The target was a cupin type-2 domain-containing protein from Corynebacterium.

Target sequence: MQTNTPETFGDADHHDIPGLFSAADAPEPGSRAVPSVQRVLEAEGCNVILFRFRDGQALKEHKAAWPITVQCLEGELQFGWKGREVTLRPGSILYLPKMEPHWVAANTDAVLALQMHTT

Starting minibinder: GSKQKVDIRIEEKDGRYLLIFDFLDEKKRKIMEVTLEAKSKEKLEEIKKFFEKALSEGDILPHEIFTYVLVLFLPVEEGAKLSMKPLREVN

This is the structural model for those sequences.
């Protein structure tokens, strides 16, 4: 059961406690232009956020306030920054420093994990 | 959805600006407040327009607002602050 509901307002599922997060924990997909999103962890030095993409969904260019690592947990995503572009598949970790402009688009139905390093 | 309404407003406070998302229940009671504080009113107006459009079109759901602000808009400027304040009733 997903906990990203109106009653949680985007509050994280876990606060400073051990958690195991998998692709199955990502929220249900929608038919809109952007992926579904859920913050699954808020902890000292770390936010963990899961996105569920339907094929064709994307996040247009934006920046993160903290350094991030991203991983594709399921499916395939195209990820770009500063004129560079990679295909993310399970098994890889991409690091971006804070304020680095980037975008991501789904090549398939996909799940992206984002870790914000807030310290 | 139809049970929850989000009002979006901008306030000035001590030379800075607050973009405020007021979440209301079906009885119009304020139950949550999400605030993005920044120096640029113009940037906050752009964010306000983005969410007004996204919410009206169903592209972003009310409970996704905090996380999408965190992910997409918190670096609106250096020193911007994002907070969430639950407004719980005590019986």
């Amino acid at each position: 059961m997903q906990t990203n509901t109106p009653e949680t307002f985007g509050d994280a599922d876990h606060h400073d406690i051990p958690g195991l997060f998998s692709a199955a924990d990502a929220p249900e997909p929608g038919s809109r232009a952007v992926p579904s999103v859920q913050r699954v962890l808020e902890a000292e030095g770390c936010n963990v956020i899961l996105f569920r993409f339907r094929d064709g969904q994307a996040l247009k260019e934006h920046k993160a306030a903290w350094p991030i690592t991203v991983q594709c947990l399921e499916g395939e995503l195209q990820f770009g920054w500063k004129g560079r572009e990679v295909t993310l598949r399970p098994g890889s970790i991409l690091y971006l420093p804070k304020m680095e402009p980037h975008w991501v688009a789904a090549n398939t139905d996909a799940v992206l994990a984002l870790q914000m390093h807030t310290t | 959805g139809s049970k929850q309404k989000v009002d979006i407003r901008i306030e000035e406070k001590d030379g800075r600006y607050l973009l405020i998302f007021d979440f209301l229940d079906e009885k119009k009671r304020k139950i949550m407040e999400v605030t993005l504080e920044a120096k640029s009113k113009e940037k906050l107006e752009e964010i306000k327009k983005f969410f007004e459009k996204a919410l009206s079109e169903g592209d972003i759901l009310p409970h996704e607002i905090f996380t999408y602000v965190l992910v997409l808009f918190l670096p609106v400027e250096e020193g911007a602050k994002l907070s969430m304040k639950p407004l719980r009733e005590v019986n």

The structures and binding effects described here may be plausible, but all were computed rather than measured.

## Mutant 1: H63E, F66Y

The first mutant changed H to E at position 63 and F to Y at position 66, both in the binder's second helix. H63 had lain along target N4, T5 and P6, hydrogen bonding to the backbones of N4 and G10, while F66 rested on target R39. Predicted binding was far weaker than for the starting design, which remained the current lead. No reliable complex emerged, leaving the cause open.

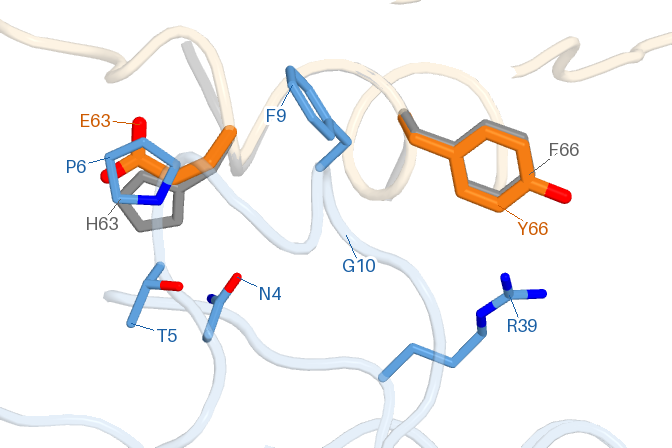
H63E and F66Y overlaid on the starting pose near target P6, F9 and R39, with old side chains gray, new ones orange and target residues blue. The close-ups each come from a single predicted structure, whose polar contacts are dashed; some don't hold up in repeat predictions, and the text doesn't count them.

## Mutant 2: L70I, P75K

Next came L to I at position 70 and P to K at position 75. L70 had touched target W66 and M116, and the loop residue P75 met target K63, A64, A65 and M99. With both in place, the modelled binder engaged the target far worse than the lead. Its placement was uncertain, but a lysine beside target K63 may have been repelled.

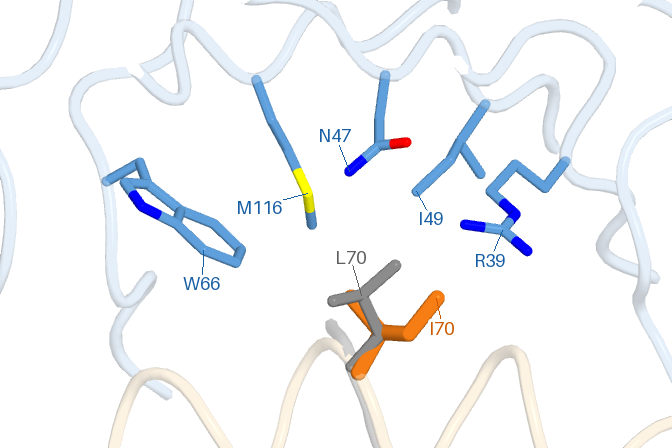
L70I overlaid on the lead's pose near target W66 and M116.

## Mutant 3: E64Y, V71A

This mutant changed E to Y at position 64 and V to A at position 71. E64 had formed a salt bridge with target R32 and a hydrogen bond to the V37 backbone; V71 sat against target F51 and M116. Afterward, the binder was predicted to hold on far more loosely than the lead. It found no dependable pose, perhaps because it gave up both a charge pair and hydrophobic bulk.

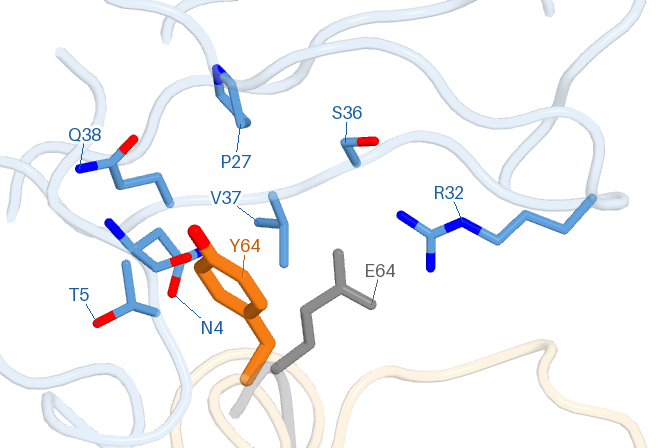
E64Y overlaid on the lead's pose near target R32 and V37.

## Mutant 4: F23L, P75R

F to L at position 23 altered a strand residue touching target F9, while P to R at position 75 replaced the proline beside target K63. Computed binding fell far below the lead's. There was no trustworthy structure, though a positive charge at position 75 was again a suspect.

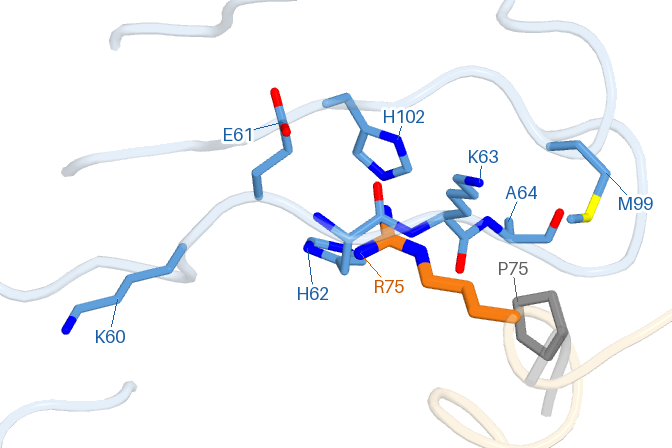
P75R overlaid on the lead's pose near target K63 and M99.

## Mutant 5: F23L, I60V, V71G

F to L at position 23 returned, with I to V at position 60 and V to G at position 71. F23 had touched target F9, I60 grazed target R32 and V34, and V71 met target F51 and M116. Predicted engagement was far worse than the lead's, with no settled pose. Glycine removes packing and tends to destabilize helices, although any of the three mutations could have contributed.

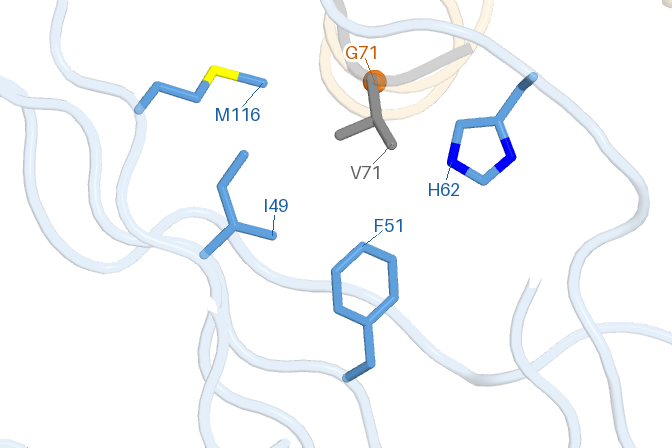
V71G overlaid on the lead's pose near target F51 and M116.

## Mutant 6: F66Y, L70Y

F to Y at position 66 and L to Y at position 70 changed the residues resting on target R39 and on target W66 and M116, respectively. The modelled hold was looser than the lead's. Y70 kept the leucine's partners, reached target I49 and hydrogen bonded to N47, but Y66 only skimmed R39. Binder D59 and E64 lost hydrogen bonds, suggesting that the bulkier ring at position 70 displaced the helix.

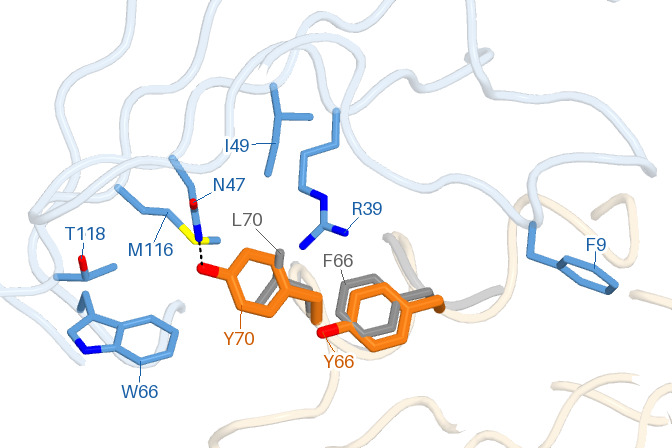
L70Y and F66Y beside target R39, N47, I49 and W66.

## Mutant 7: E64Q, F66Y, L70E

The mutations were E to Q at position 64, F to Y at position 66 and L to E at position 70. The old residues had contacted target R32, V37, R39, W66 and M116. So edited, the binder was expected to bind less strongly than the lead. Q64 still touched target V37 but lost both polar links, and Y66 stayed on R39. E70 formed a salt bridge with target R39 while leaving W66. The new charge pair apparently did not repay the losses.

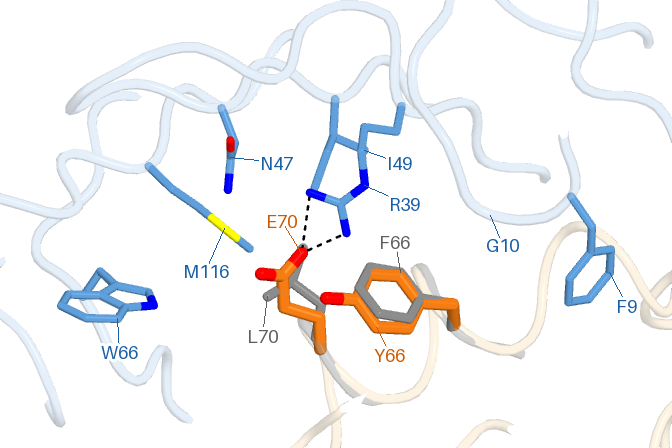
L70E and F66Y beside target R39, W66 and M116.

## Mutant 8: F66I, T67S

This mutant combined F to I at position 66, next to target R39, with T to S at position 67, which had nestled against target V37 and I49. It engaged the target worse than the lead in the prediction. I66 made only glancing contacts. S67 hydrogen bonded to the target's R39 backbone but left I49, and binder L70 shifted from target W66 and M116 onto R39. The smaller side chains may have let the helix settle differently.

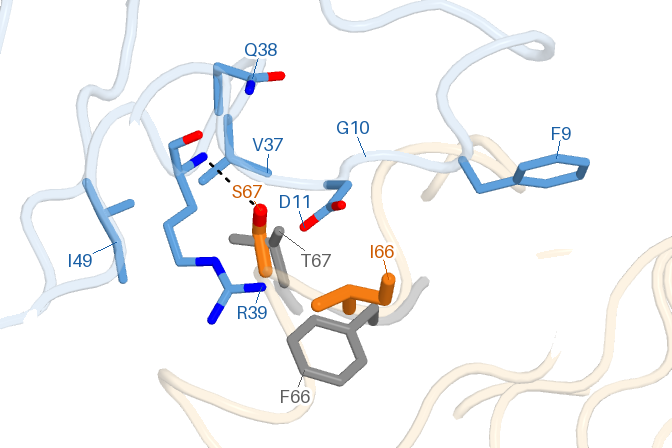
T67S and F66I beside target V37, R39 and I49.

## Mutant 9: F66Y, K85R

F to Y at position 66, on target R39, was now paired with K to R at position 85, a strand site with no lasting target contact. The binder was predicted to hold on more tightly, and this mutant became the current lead. Y66 still leaned on target R39 and R85 found no steady partner, so the contacts did not explain the gain.

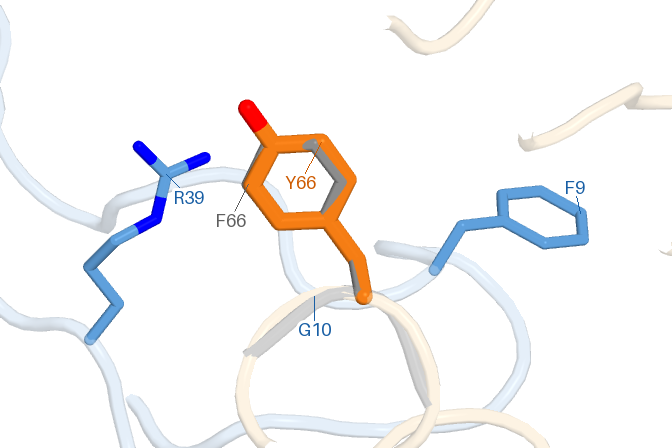
F66Y beside target F9, G10 and R39.

## Mutant 10: D59S, E64L, Y66R

The mutations were D to S at position 59, E to L at position 64 and Y to R at position 66. The D59 backbone and E64 side chain had both held target R32, while Y66 touched target R39. Predicted binding was far weaker than the lead's, without a reliable pose. Removing two acids and adding an arginine probably suited this arginine-bearing surface poorly.

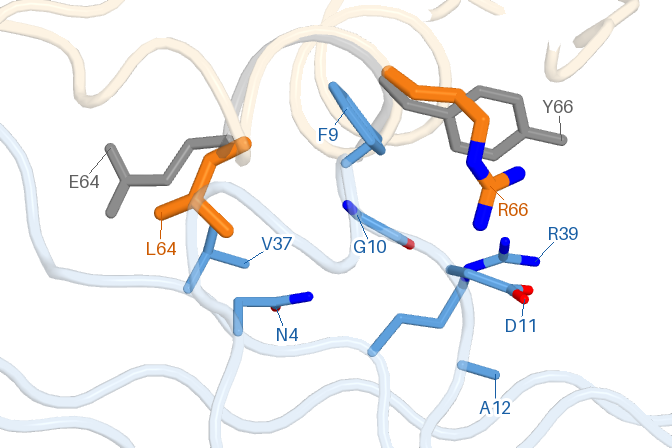
E64L and Y66R overlaid on the lead's pose near target V37 and R39.

## Mutant 11: M32I, L74A

M to I at position 32 changed a strand residue on target F9, and L to A at position 74 changed a loop residue on target A65 and W66. With these in place, computed engagement was worse than the lead's. I32 kept its contact, but A74 hardly reached its partners, and binder Q4 lost a hydrogen bond to target P6. The missing leucine bulk was a plausible cause.

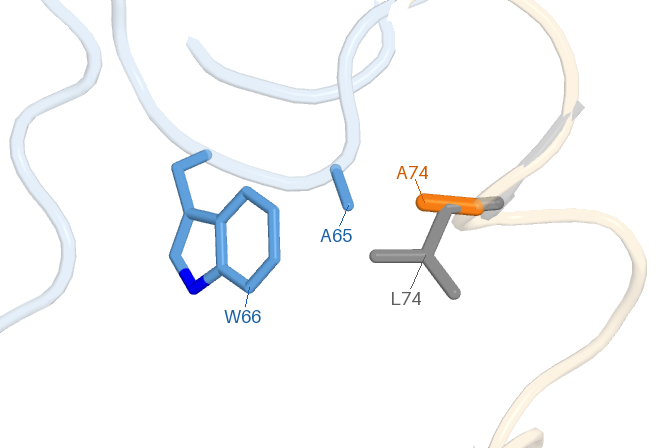
L74A beside target A65 and W66.

## Mutant 12: I31E, H63E

I to E at position 31 came with H to E at position 63. I31 had touched target F9, and H63 had lined target N4 through P6. The predicted hold was far looser than the lead's, and no convincing complex formed. Burying acids against this uncharged stretch of the target may have been costly.

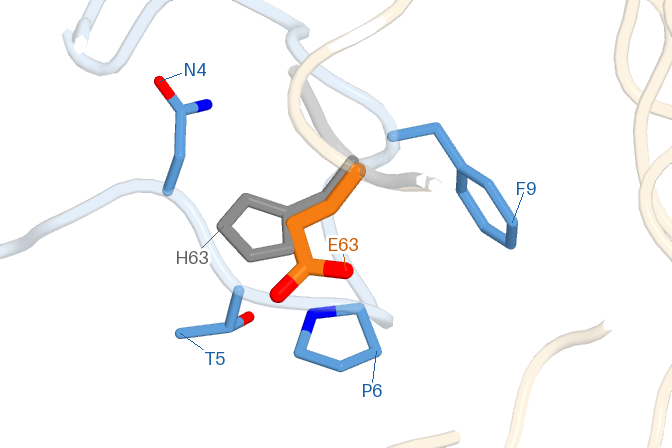
H63E overlaid on the lead's pose near target N4, P6 and F9.

## Mutant 13: A54V, P75G

This mutant changed A to V at position 54, in the first helix, and P to G at position 75. A54 had no steady partner, whereas P75 touched target K63, A65 and M99. It was predicted to bind more strongly and became the current lead.

G75 only brushed the proline's old partners, but V54 reached target V34. Binder F50 joined it there, and binder E57 met target R32 and hydrogen bonded to the A33 backbone. Recruiting the first helix may have outweighed hydrogen bonds lost at target P6 and G10, though neither mutation was tested alone.

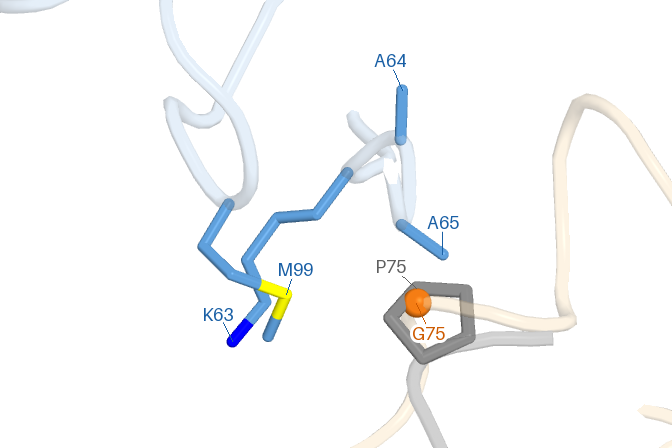
P75G beside target K63, A64, A65 and M99.

## Mutant 14: E64T, Y68Q

E to T at position 64 replaced the partner of target R32 and V37. Y to Q at position 68 replaced a ring that lay against target V34, V37 and L59 and hydrogen bonded to the P35 backbone. Modelled engagement was far worse than the lead's. The pose was unresolved, but glutamine seemed unlikely to cover that hydrophobic patch as tyrosine had.

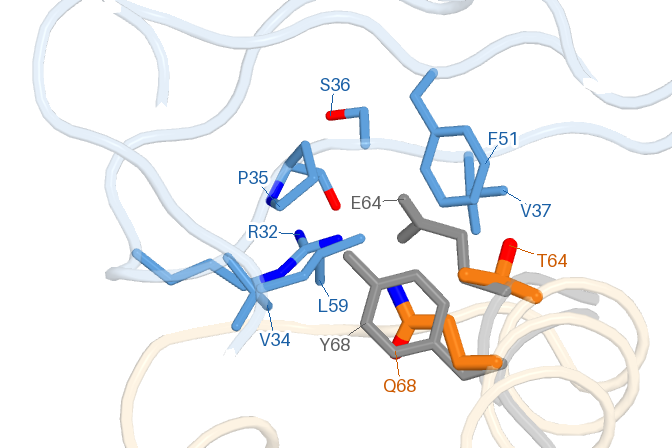
Y68Q and E64T overlaid on the lead's pose near target R32, V34, P35 and V37.

## Mutant 15: H63T, E64A, L70R

Here the mutations were H to T at position 63, E to A at position 64 and L to R at position 70. In this lead, H63 hydrogen bonded to target Q38, E64 paired with target R32, and L70 touched target R39, W66 and M116. The binder's expected grip was far looser than the lead's, with no dependable placement. Losing an acid and setting an arginine beside target R39 could both have hurt.

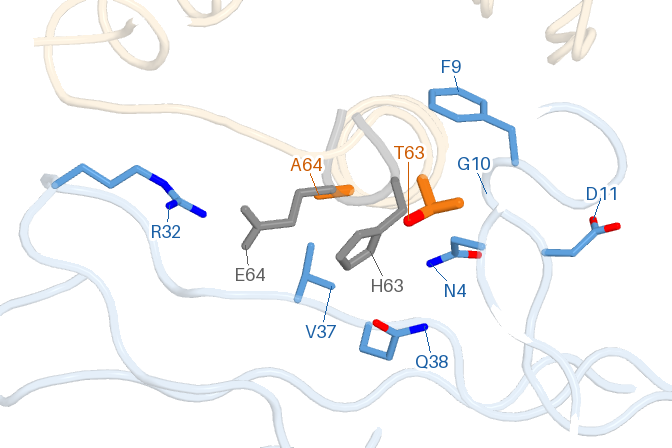
H63T and E64A overlaid on the lead's pose near target R32, V37 and Q38.

## Mutant 16: F23V, V71I

F to V at position 23 accompanied V to I at position 71. F23 had touched target F9, and V71 now sat on target I49 and F51. Predicted binding was weaker than the lead's. V23 lost steady contact, while I71 kept target I49 but traded F51 for L114 and M116. Binder Y68 left target L59 and hydrogen bonded to R32, hinting that the larger residue had nudged the helix.

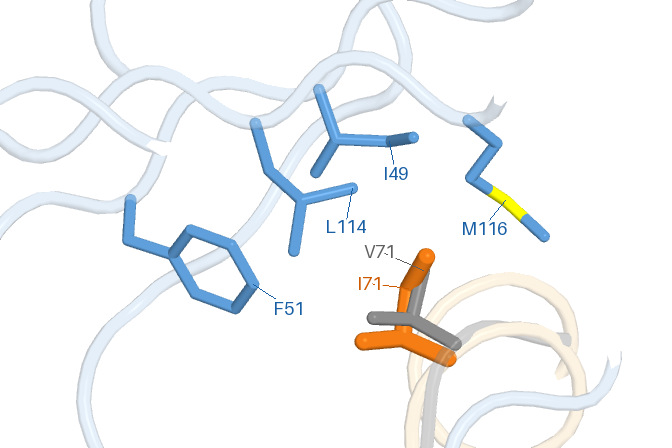
V71I beside target I49, F51, L114 and M116.

## Mutant 17: V34A, E77Q

V to A at position 34 and E to Q at position 77 changed binder residues that only grazed target F9 and M99, respectively. With both in place, predicted engagement was far worse than the lead's, and no reliable pose remained. Such light contacts did not explain the drop; alanine may have weakened the binder's own sheet.

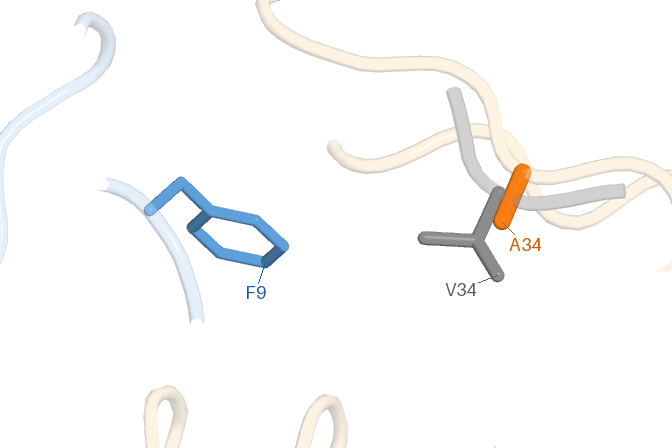
Binder V34A overlaid on the lead's pose near target F9.

## Mutant 18: Y66F, T67A, G75S

This mutant carried Y to F at position 66, T to A at position 67 and G to S at position 75. Y66 had touched target G10, T67 met target V37 and I49, and G75 skimmed target K63 through A65 and M99. The computed hold was far looser than the lead's, with no clear pose. Lost threonine packing would fit the earlier serine result, but neither mutation at position 67 came alone.

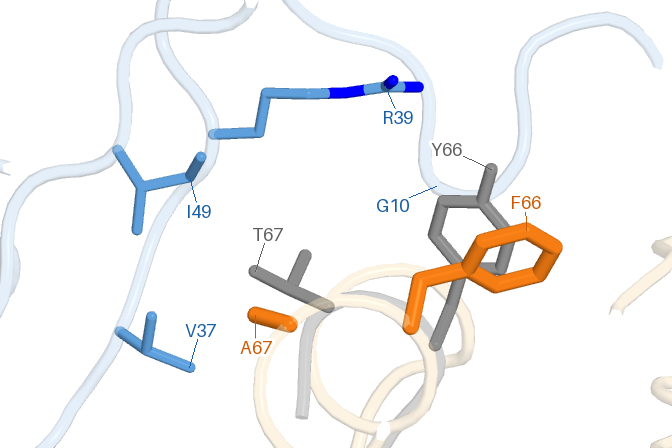
T67A and Y66F overlaid on the lead's pose near target G10, V37 and I49.

## Mutant 19: L24F, D59E, H63G

The mutations were L to F at position 24, D to E at position 59 and H to G at position 63. L24 had no steady target contact, D59 brushed target R32, and H63 hydrogen bonded to target Q38. The edited binder was predicted to bind more strongly and became the current lead.

F24 stayed out of the interface. The E59 backbone hydrogen bonded to target R32, and G63 made a backbone-to-backbone hydrogen bond with target F9. Binder V54, L61 and Y66 gained contacts with target R32, G10 and R39, respectively, although F23 left target F9 and E64 lost both polar links. Glycine may have let the target's loop approach more closely than glutamate or threonine could, but its contribution was not isolated.

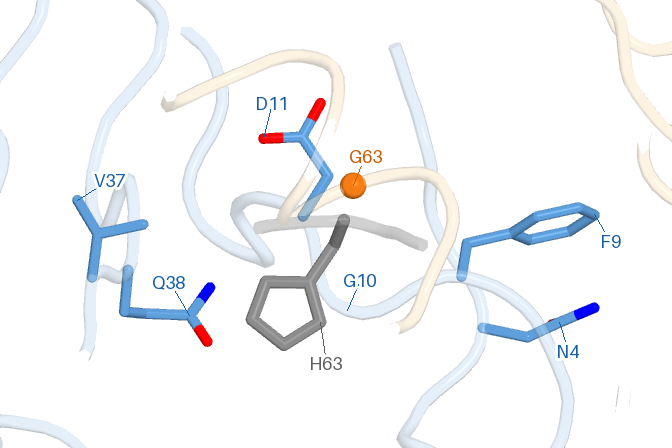
H63G beside target F9, G10 and Q38.

## What the predictions favored

Mutant 19 was the best design overall, with predicted binding far stronger than the starting design's and a confidently modelled interface. It carried L24F, A54V, D59E, H63G, F66Y, P75G and K85R.

Final sequence: GSKQKVDIRIEEKDGRYLLIFDFFDEKKRKIMEVTLEAKSKEKLEEIKKFFEKVLSEGEILPGEIYTYVLVLFLGVEEGAKLSMRPLREVN

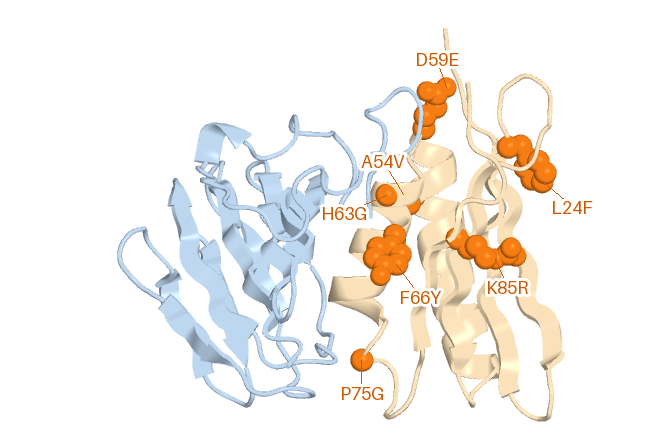
The final complex, with the target pale blue, the binder pale orange and side chains that differ from the start as orange spheres.

Because every mutant combined mutations, preferences at single positions remained inferences. The predictions favored a largely hydrophobic second helix laid across the target's strands. Binder T67 and V71 supplied compact, branched side chains for target V37, I49 and F51. Tyrosine at position 68 covered target V34 and V37 and hydrogen bonded to P35, while an aromatic ring at position 66 rested on target R39. Leucines at positions 70, 72 and 74 extended the contact to target L59, H62, A65, W66 and M116.

Around that core, the favored design had hydrophobic F50 and V54 against the target's R32 to V34 loop, backbone hydrogen bonds to R32, and M32, L61 and P62 around target F9. Glycine suited positions 63 and 75. Glutamate seemed worth keeping at position 64, since every mutant replacing it fared worse, even though its salt bridge was absent from the final model.

The predictions disfavored mutants that shrank binder positions 67, 68, 71 or 74, enlarged 70 or 71, put acids at 31, 63 or 70, or placed positive charges at 66, 70 or 75, close to the target's own R39 and K63.